# Designing a minibinder against an NADP-dependent oxidoreductase domain

The target was an NADP-dependent oxidoreductase domain-containing protein from the Terrabacteria group, and the sequence used may represent just one of its domains. The binder was a 72-residue miniprotein.

Target sequence: MQYRKLGRTGIKVSEISLGSWLTYGNVVEKAKAEKIIDQAYDVGINFFDTANVYAIGECEKIVGDALKKYPRESYVLATKVFWPMGDGVNDRGLSRKHVFEQLHSSLKRLKQDYVDIYYCHRFDTETPIDETLRTIEDFLRQGKVLYVGVSEWTAT

Starting binder: GLVFDQEPPLTAFRDGSDKVLIRRINKDMQEIIKLVEDGDEDGVTIKILSITKVGETDEFVTFRVRLRFRQN

The two are predicted to dock like this:
Amino acid sequence: MQYRKLGRTGIKVSEISLGSWLTYGNVVEKAKAEKIIDQAYDVGINFFDTANVYAIGECEKIVGDALKKYPRESYVLATKVFWPMGDGVNDRGLSRKHVFEQLHSSLKRLKQDYVDIYYCHRFDTETPIDETLRTIEDFLRQGKVLYVGVSEWTAT
Amino acid sequence: GLVFDQEPPLTAFRDGSDKVLIRRINKDMQEIIKLVEDGDEDGVTIKILSITKVGETDEFVTFRVRLRFRQN
């Protein structure tokens, strides 16, 4: 497995990364998903990407459970926030409230003290960008997030 | 026996044609499959049904890998 610098960061990731998939079923299907994650790690994949919205947090639990036996420093873990996690009017978007609540929920589901990369999954036209960035800056300062990313934002 | 599908997305650096990247993804996924099959005492068989490009950025191309699991 060859490794390359991720964008403009100082971290190196495998040439192939494994994302989360959205198919969930019974215990057997979850167990096989965990085995795929384990063998991806064993062949040298070190970049694992999920999101809070994938199966409403169940993806994060599976990824967290599969990776917890490995040294934390040996992999790069990313998750995301934006999409609705519930029916409440504040259960979506990139407000300080939703982002704060979802980072801490994601860390709990992942069973992690930090994620390497936290993505804003989509641009939120209803939240001032400075509110979102200040919230993520707090996480950077607290050591809960190491890098911030944008997934599908318009540059303007 | 159980039969079910899973569709893990794999992302590769954009340093070759789509055909080159699909060949690389196929090789890496076949290696992962062999290790899963060898370690599964219940006798699982896993087949790659398809590898389809689903997105790209300046730096990456993402493929959906459709897998069929067959448990005896």

The site on the target combined a strand, running from V13 to S20 and leading on to W21, with a helical face extending from V28 to V43. That face mixed nonpolar side chains such as I36 with the polar Q39 and the positively charged K32 and K35. The binder laid its second strand alongside the target strand and set its helix against the helical face.

All structures and effects on binding described here were computed by a prediction model, not measured in a laboratory. Each trial was compared with the incumbent, the best design up to that point, and substitutions always refer to binder residues.

## Trial 1: Q6→E

Q6→E was predicted to be very harmful. In the incumbent, Q6 on the binder's first strand packed against target W21 and hydrogen-bonded to it, whereas the variant could not be placed on the target with confidence. Glutamate has nearly the shape of glutamine, but it carries a charge and cannot donate a hydrogen bond. Either difference may have mattered here.

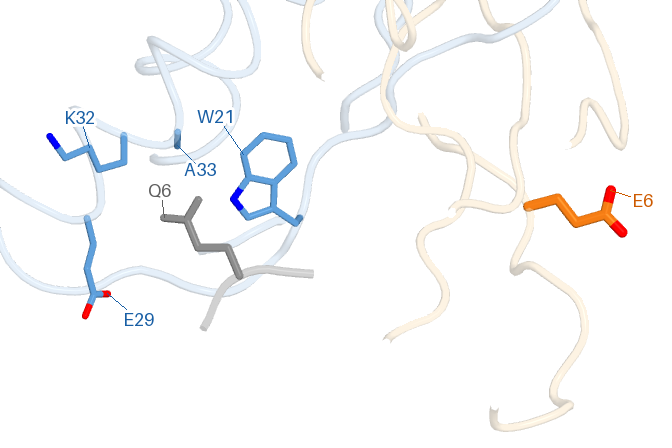
Q6→E overlaid on the earlier pose near target W21, E29, K32 and A33, with the old side chain gray, the new one orange and target residues blue. Each close-up shows one of several predicted models, with close polar atoms joined by dashes; the discussion ignores those that don't recur across predictions.

## Trial 2: I32→L and V36→F

With I32→L and V36→F, the binder was predicted to bind much more weakly. Both positions lay on its helix, where I32 packed against target I36, Q39, A40 and V43, and V36 against K35, I36 and Q39. No reliable binding arrangement emerged for the variant. The new side chains were still hydrophobic, which pointed to a problem of shape, although the pairing left each one's share unknown.

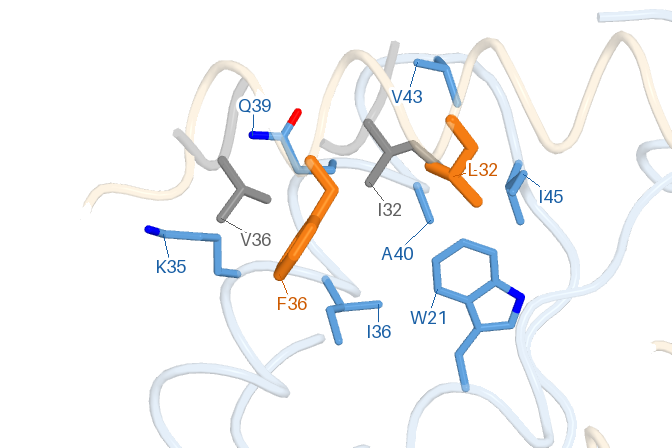
I32→L and V36→F beside target K35, I36, Q39, A40 and V43.

## Trial 3: Q6→L

The prediction for Q6→L was a large loss of binding, with no trustworthy pose. Leucine could in principle pack against target W21, but it could not supply glutamine's hydrogen bond. Since both a charged and a nonpolar replacement had fared badly, this position probably needed the neutral amide, which can both donate and accept hydrogen bonds.

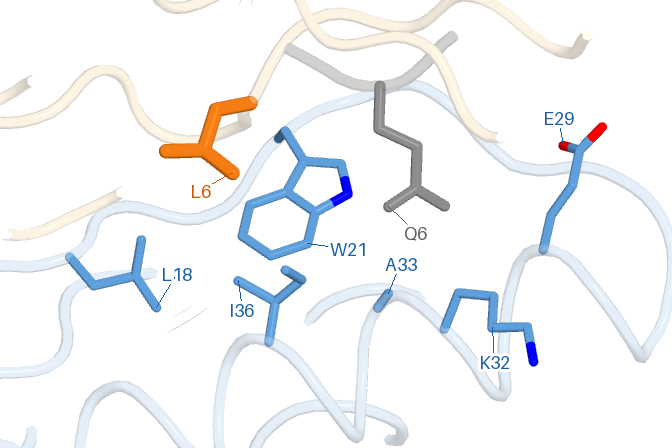
Q6→L overlaid on the earlier pose among target L18, W21, E29, K32, A33 and I36.

## Trial 4: V36→L

On its own, V36→L was predicted to be very harmful. Valine had rested against target K35, I36 and Q39, while the leucine variant found no convincing position. Leucine is only one carbon larger, but it branches farther from the backbone. Its failure suggested that there was little spare room between the helices, which would also fit the earlier result involving phenylalanine.

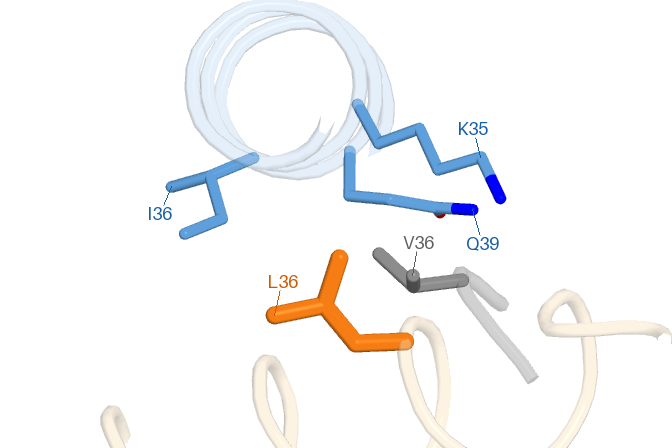
V36→L facing target K35, I36 and Q39.

## Trial 5: Q71→W

The Q71→W variant was predicted to bind far more weakly, and its placement was uncertain. Q71, on the binder's last strand, had only grazed target V28 and K32, so lost contacts offered little explanation. The bulky indole ring may have crowded the edge of the interface.

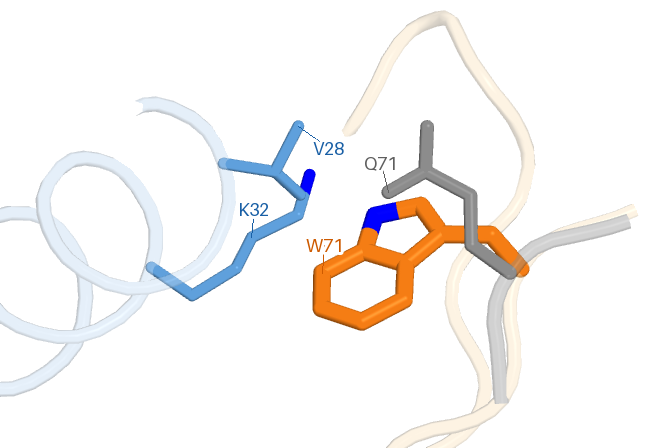
Q71→W overlaid on the earlier pose near target V28 and K32.

## Trial 6: F4→R

F4→R was predicted to do great harm. On the binder's first strand, F4 had packed against target V28, E29 and K32, whereas the arginine variant lacked a dependable pose. An aromatic ring can cover both a valine and the hydrocarbon stems of charged residues. Arginine presumably covered this patch poorly, and it may also have been repelled by K32.

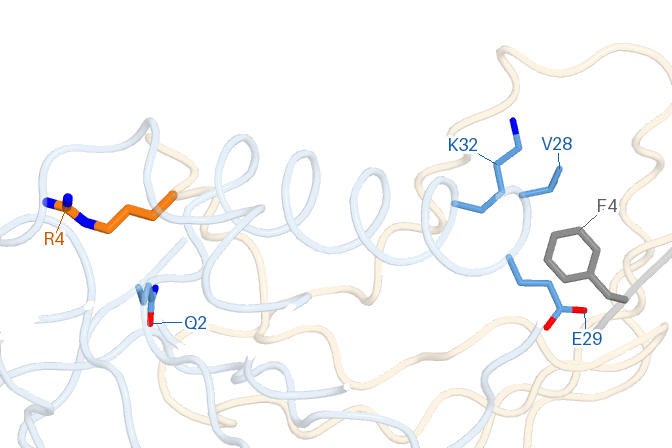
F4→R overlaid on the earlier pose beside target V28, E29 and K32.

## Trial 7: A12→V and L67→E

Together, A12→V and L67→E were predicted to weaken binding severely, leaving no credible complex. Binder A12, on the second strand, had lightly touched target E15 and I16, and L67, on the last strand, had brushed I36. Such marginal contacts did not account for the result. A charge near a hydrophobic surface, or extra bulk beside the paired strands, might have been responsible.

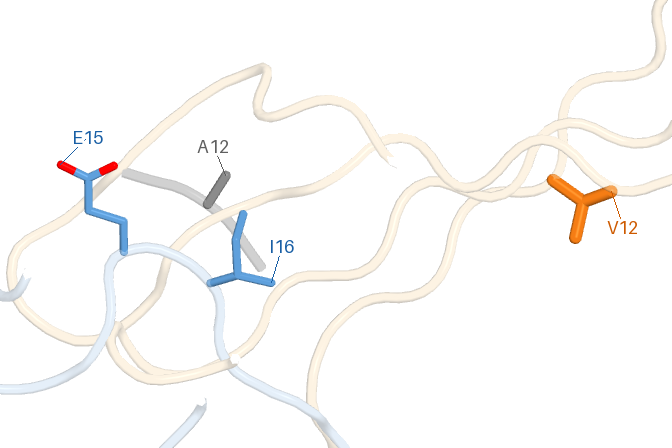
A12→V overlaid on the earlier pose next to target E15 and I16.

## Trial 8: P9→S

With P9→S, the binder was predicted to bind much more tightly. P9, on its second strand, had packed against target G19, S20 and W21 and formed a backbone hydrogen bond with G19. Serine gave up the packing, kept that bond and added hydrogen bonding to S20, including a backbone-to-backbone link.

Proline lacks a backbone NH and restricts the chain's geometry, so replacing it probably let the strands pair more fully. The gain came despite the loss of a salt bridge between binder R24 and target E15. This variant became the incumbent.

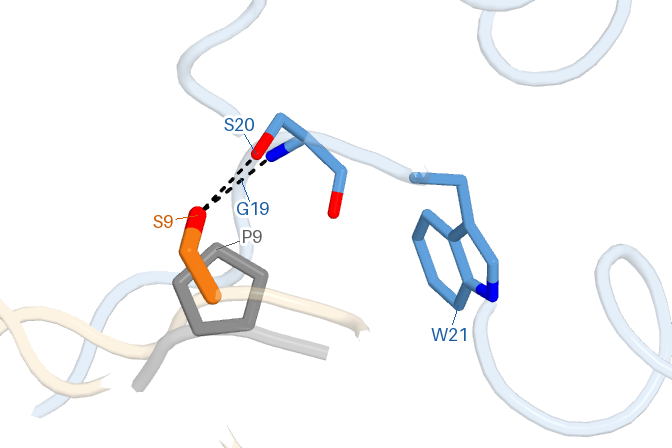
P9→S alongside target G19, S20 and W21.

## Trial 9: D40→N

A steep fall in binding was predicted for D40→N. Binder D40, in the loop after the helix, had formed salt bridges with target K32 and K35, but the asparagine variant could not be positioned reliably. Asparagine preserves the size of aspartate while removing its charge, so the negative charge was very likely what these lysines required.

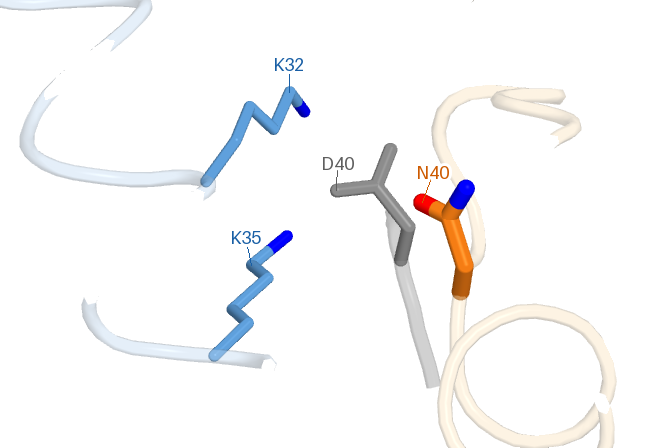
D40→N near target K32 and K35.

## Trial 10: D28→V and G39→E

The combination of D28→V and G39→E was predicted to be helpful. On the binder's helix, D28 had scarcely reached target M1 and I16, whereas valine packed against both, giving these hydrophobic residues a nonpolar partner. At the end of the helix, G39 had made no lasting contact, but glutamate hydrogen-bonded to target Q39. Binder D42 also gained a salt bridge with target K32.

Either substitution could have contributed, and neither was tried alone. Both were carried forward with S9 in the new incumbent.

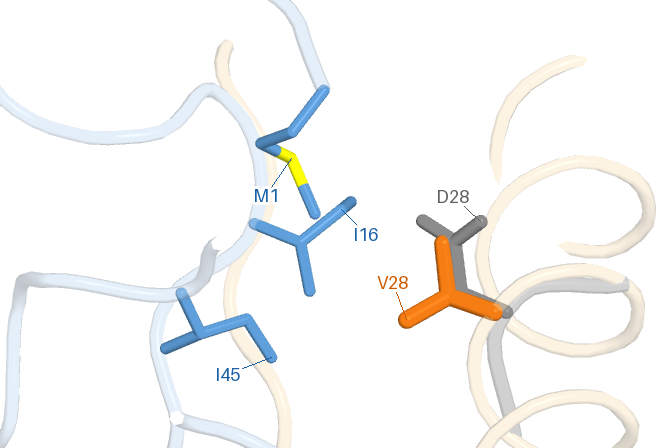
D28→V beside target M1, I16 and I45.

## Trial 11: G16→S and T52→V

G16→S and T52→V were predicted to be harmless, but they brought no clear gain and were not kept. Neither the binder's loop position 16 nor its strand position 52 contacted the target steadily, before or after. Hydrogen bonding between binder S9 and the backbone of target S20 disappeared without evident cost, a caution against crediting the benefit of serine to those bonds alone.

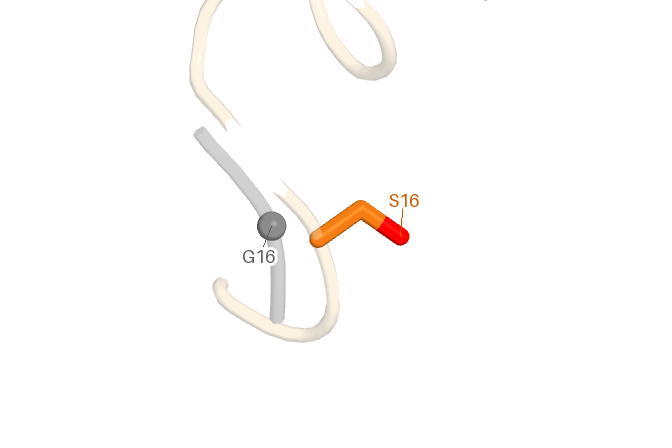
G16→S, with no target residue close enough to be drawn.

## Trial 12: E31→D

Predicted binding was essentially unchanged by E31→D. In the incumbent, this binder helix residue only skimmed target V43, and aspartate did the same. Shortening a peripheral side chain while keeping its charge apparently mattered little, and E31 stayed.

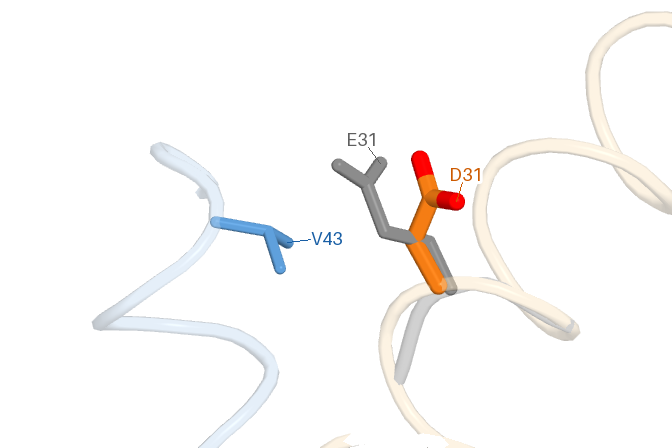
E31→D next to target V43.

## Trial 13: F4→L and D15→Y

The variant carrying F4→L and D15→Y was predicted to bind more weakly. Leucine still packed against target V28, E29 and K32, as phenylalanine had. Tyrosine, in the loop after the binder's second strand, made no steady contact. It gave up the salt bridge from D15 to target R4, though it also removed a like charge near target E15.

Elsewhere, binder R24 regained its salt bridge with target E15, but binder D42 and V44 lost their contacts with target K32, and binder E39 came close to the similarly charged target D42. The missing R4 salt bridge was a plausible cause, but its effect could not be separated from that of the smaller side chain at position 4.

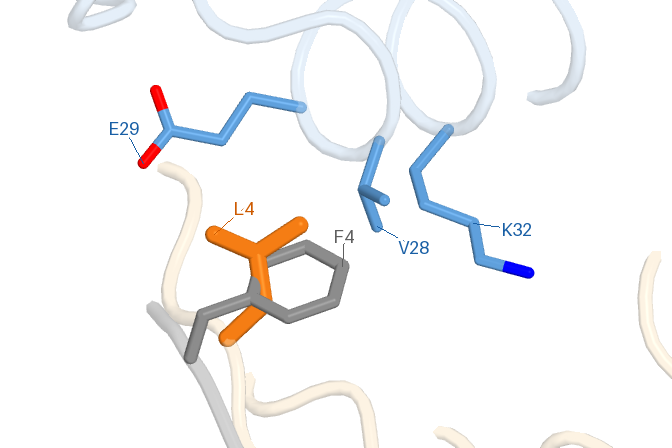
F4→L against target V28, E29 and K32.

## Trial 14: L10→M

L10→M was predicted to be harmless. Leucine on the binder's second strand had packed against target I16 and L18, while methionine retained only I16. Packing between binder M29 and target I36 also lapsed. The position seemed to tolerate another hydrophobic side chain of similar size, but with no advantage the incumbent stood.

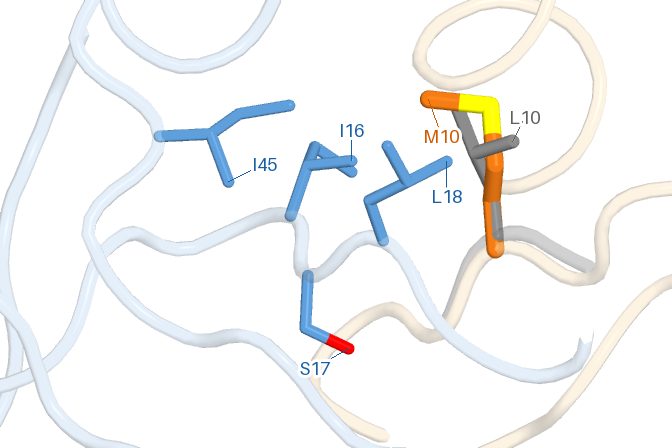
L10→M among target I16, S17, L18 and I45.

## Trial 15: G16→S and V20→T

Pairing G16→S with V20→T made no appreciable difference to predicted binding. Position 16 in the binder's loop and position 20 in its helix had no sustained target contact in either design. The added hydroxyl groups thus had no partner across the interface, and neither substitution was retained.

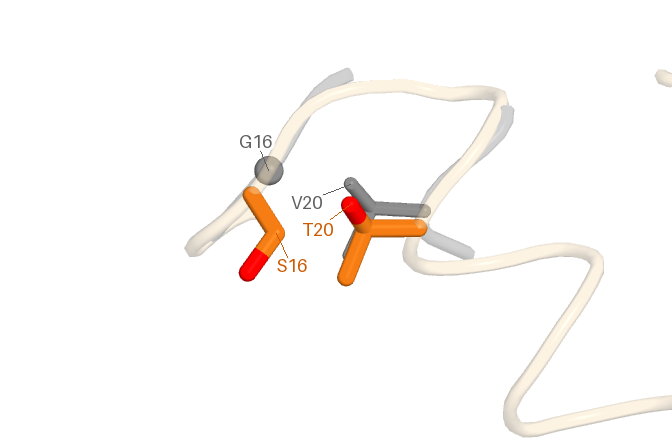
G16→S and V20→T, with no target residue near enough to appear.

## Trial 16: V20→T and T52→V

V20→T with T52→V was likewise predicted to be neutral. These exchanges between similarly shaped side chains lay away from the target, and neither created a contact. The backbone link from binder S9 to target S20 dropped out, as in the other trial containing T52→V, again without an evident penalty. The incumbent remained in place.

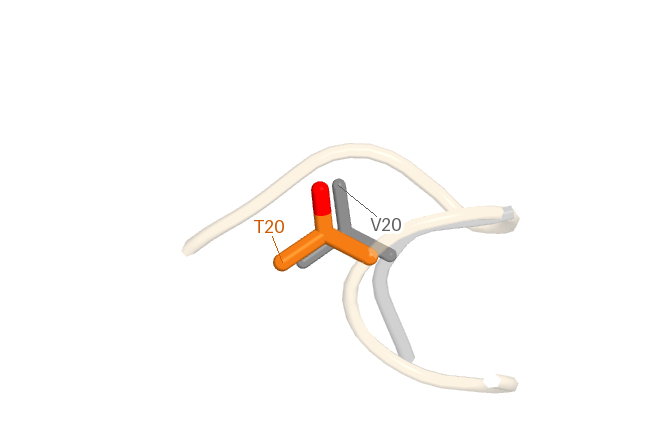
V20→T, with no target residue within drawing range.

## Trial 17: I32→W

I32→W was predicted to be severely harmful. Isoleucine on the binder's helix had fitted against target I36, Q39, A40 and V43, whereas tryptophan yielded no well-defined complex. The large, rigid ring probably could not fit between the helices. Hydrophobicity alone was evidently not enough at this position.

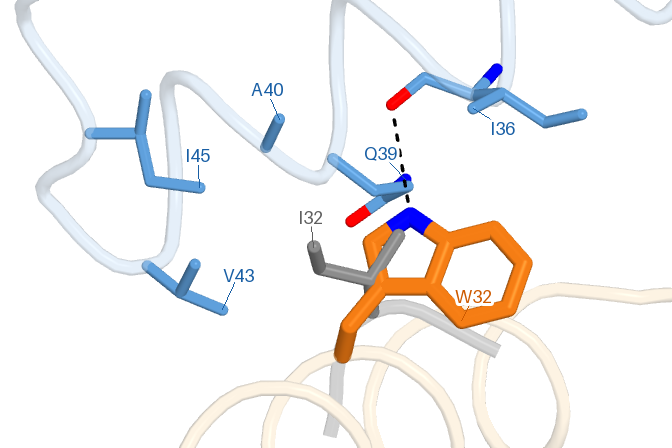
I32→W facing target I36, Q39, A40, V43 and I45.

## Trial 18: E7→L and I46→K

With E7→L and I46→K, the binder was predicted to bind far more weakly. Its loop residue E7 had only brushed target S20, W21 and L22, whereas leucine packed against L22 and Y24 and made a backbone hydrogen bond with L22. On the binder's third strand, I46 had lightly touched target I36, while lysine made no steady contact.

Binder M29 also lost its packing against target I36, and the salt bridges from binder D40 to target K35 and from binder D42 to target K32 vanished. Lysine may have disturbed the binder's core or this charged region, though neither substitution was isolated. New contacts in one place had not ensured a better design overall.

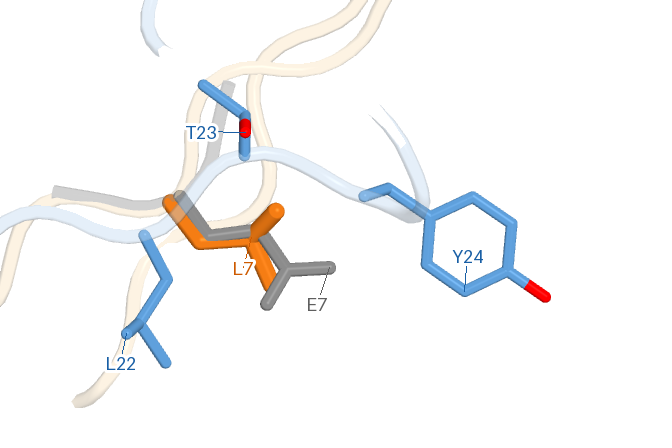
E7→L near target L22, T23 and Y24.

## The final design

The best design was the incumbent established in trial 10, carrying P9→S, D28→V and G39→E. It was predicted to bind much more tightly than the starting binder, and its interface was modelled with confidence.

Final binder: GLVFDQEPSLTAFRDGSDKVLIRRINKVMQEIIKLVEDEDEDGVTIKILSITKVGETDEFVTFRVRLRFRQN

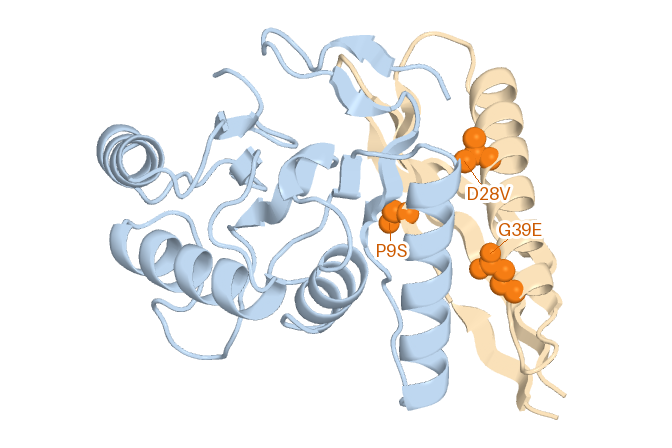
The final complex, with the target pale blue, the binder pale orange and the side chains that differ from the start shown as orange spheres.

## What this target wants from a binder

The predictions favored a binder strand that paired with the target backbone through positions 9, 11 and 13, with serine preferred to proline at 9. Position 10 accepted leucine or methionine against target I16. Nearby, the binder was best served by glutamine at 6 against target W21, and by a hydrophobic side chain at 4 against target V28, E29 and K32.

On the binder's helix, the predictions favored compact, branched I32 and V36 against the surface around target I36. Valine at 28 and glutamate at 39 were helpful as a pair. A negative charge at binder position 40 suited target K32 and K35, with binder D42 adding support, and D15 opposite target R4 appeared worth keeping.

The changes to avoid were extra bulk at binder positions 32, 36 and 71, arginine at 4, and loss of the amide at 6 or the charge at 40. Placing charges at the hydrophobic positions 46 and 67 was also suspect, although each was tried only with another substitution. Modest changes at positions 16, 20, 31 and 52 were tolerated but offered no predicted gain.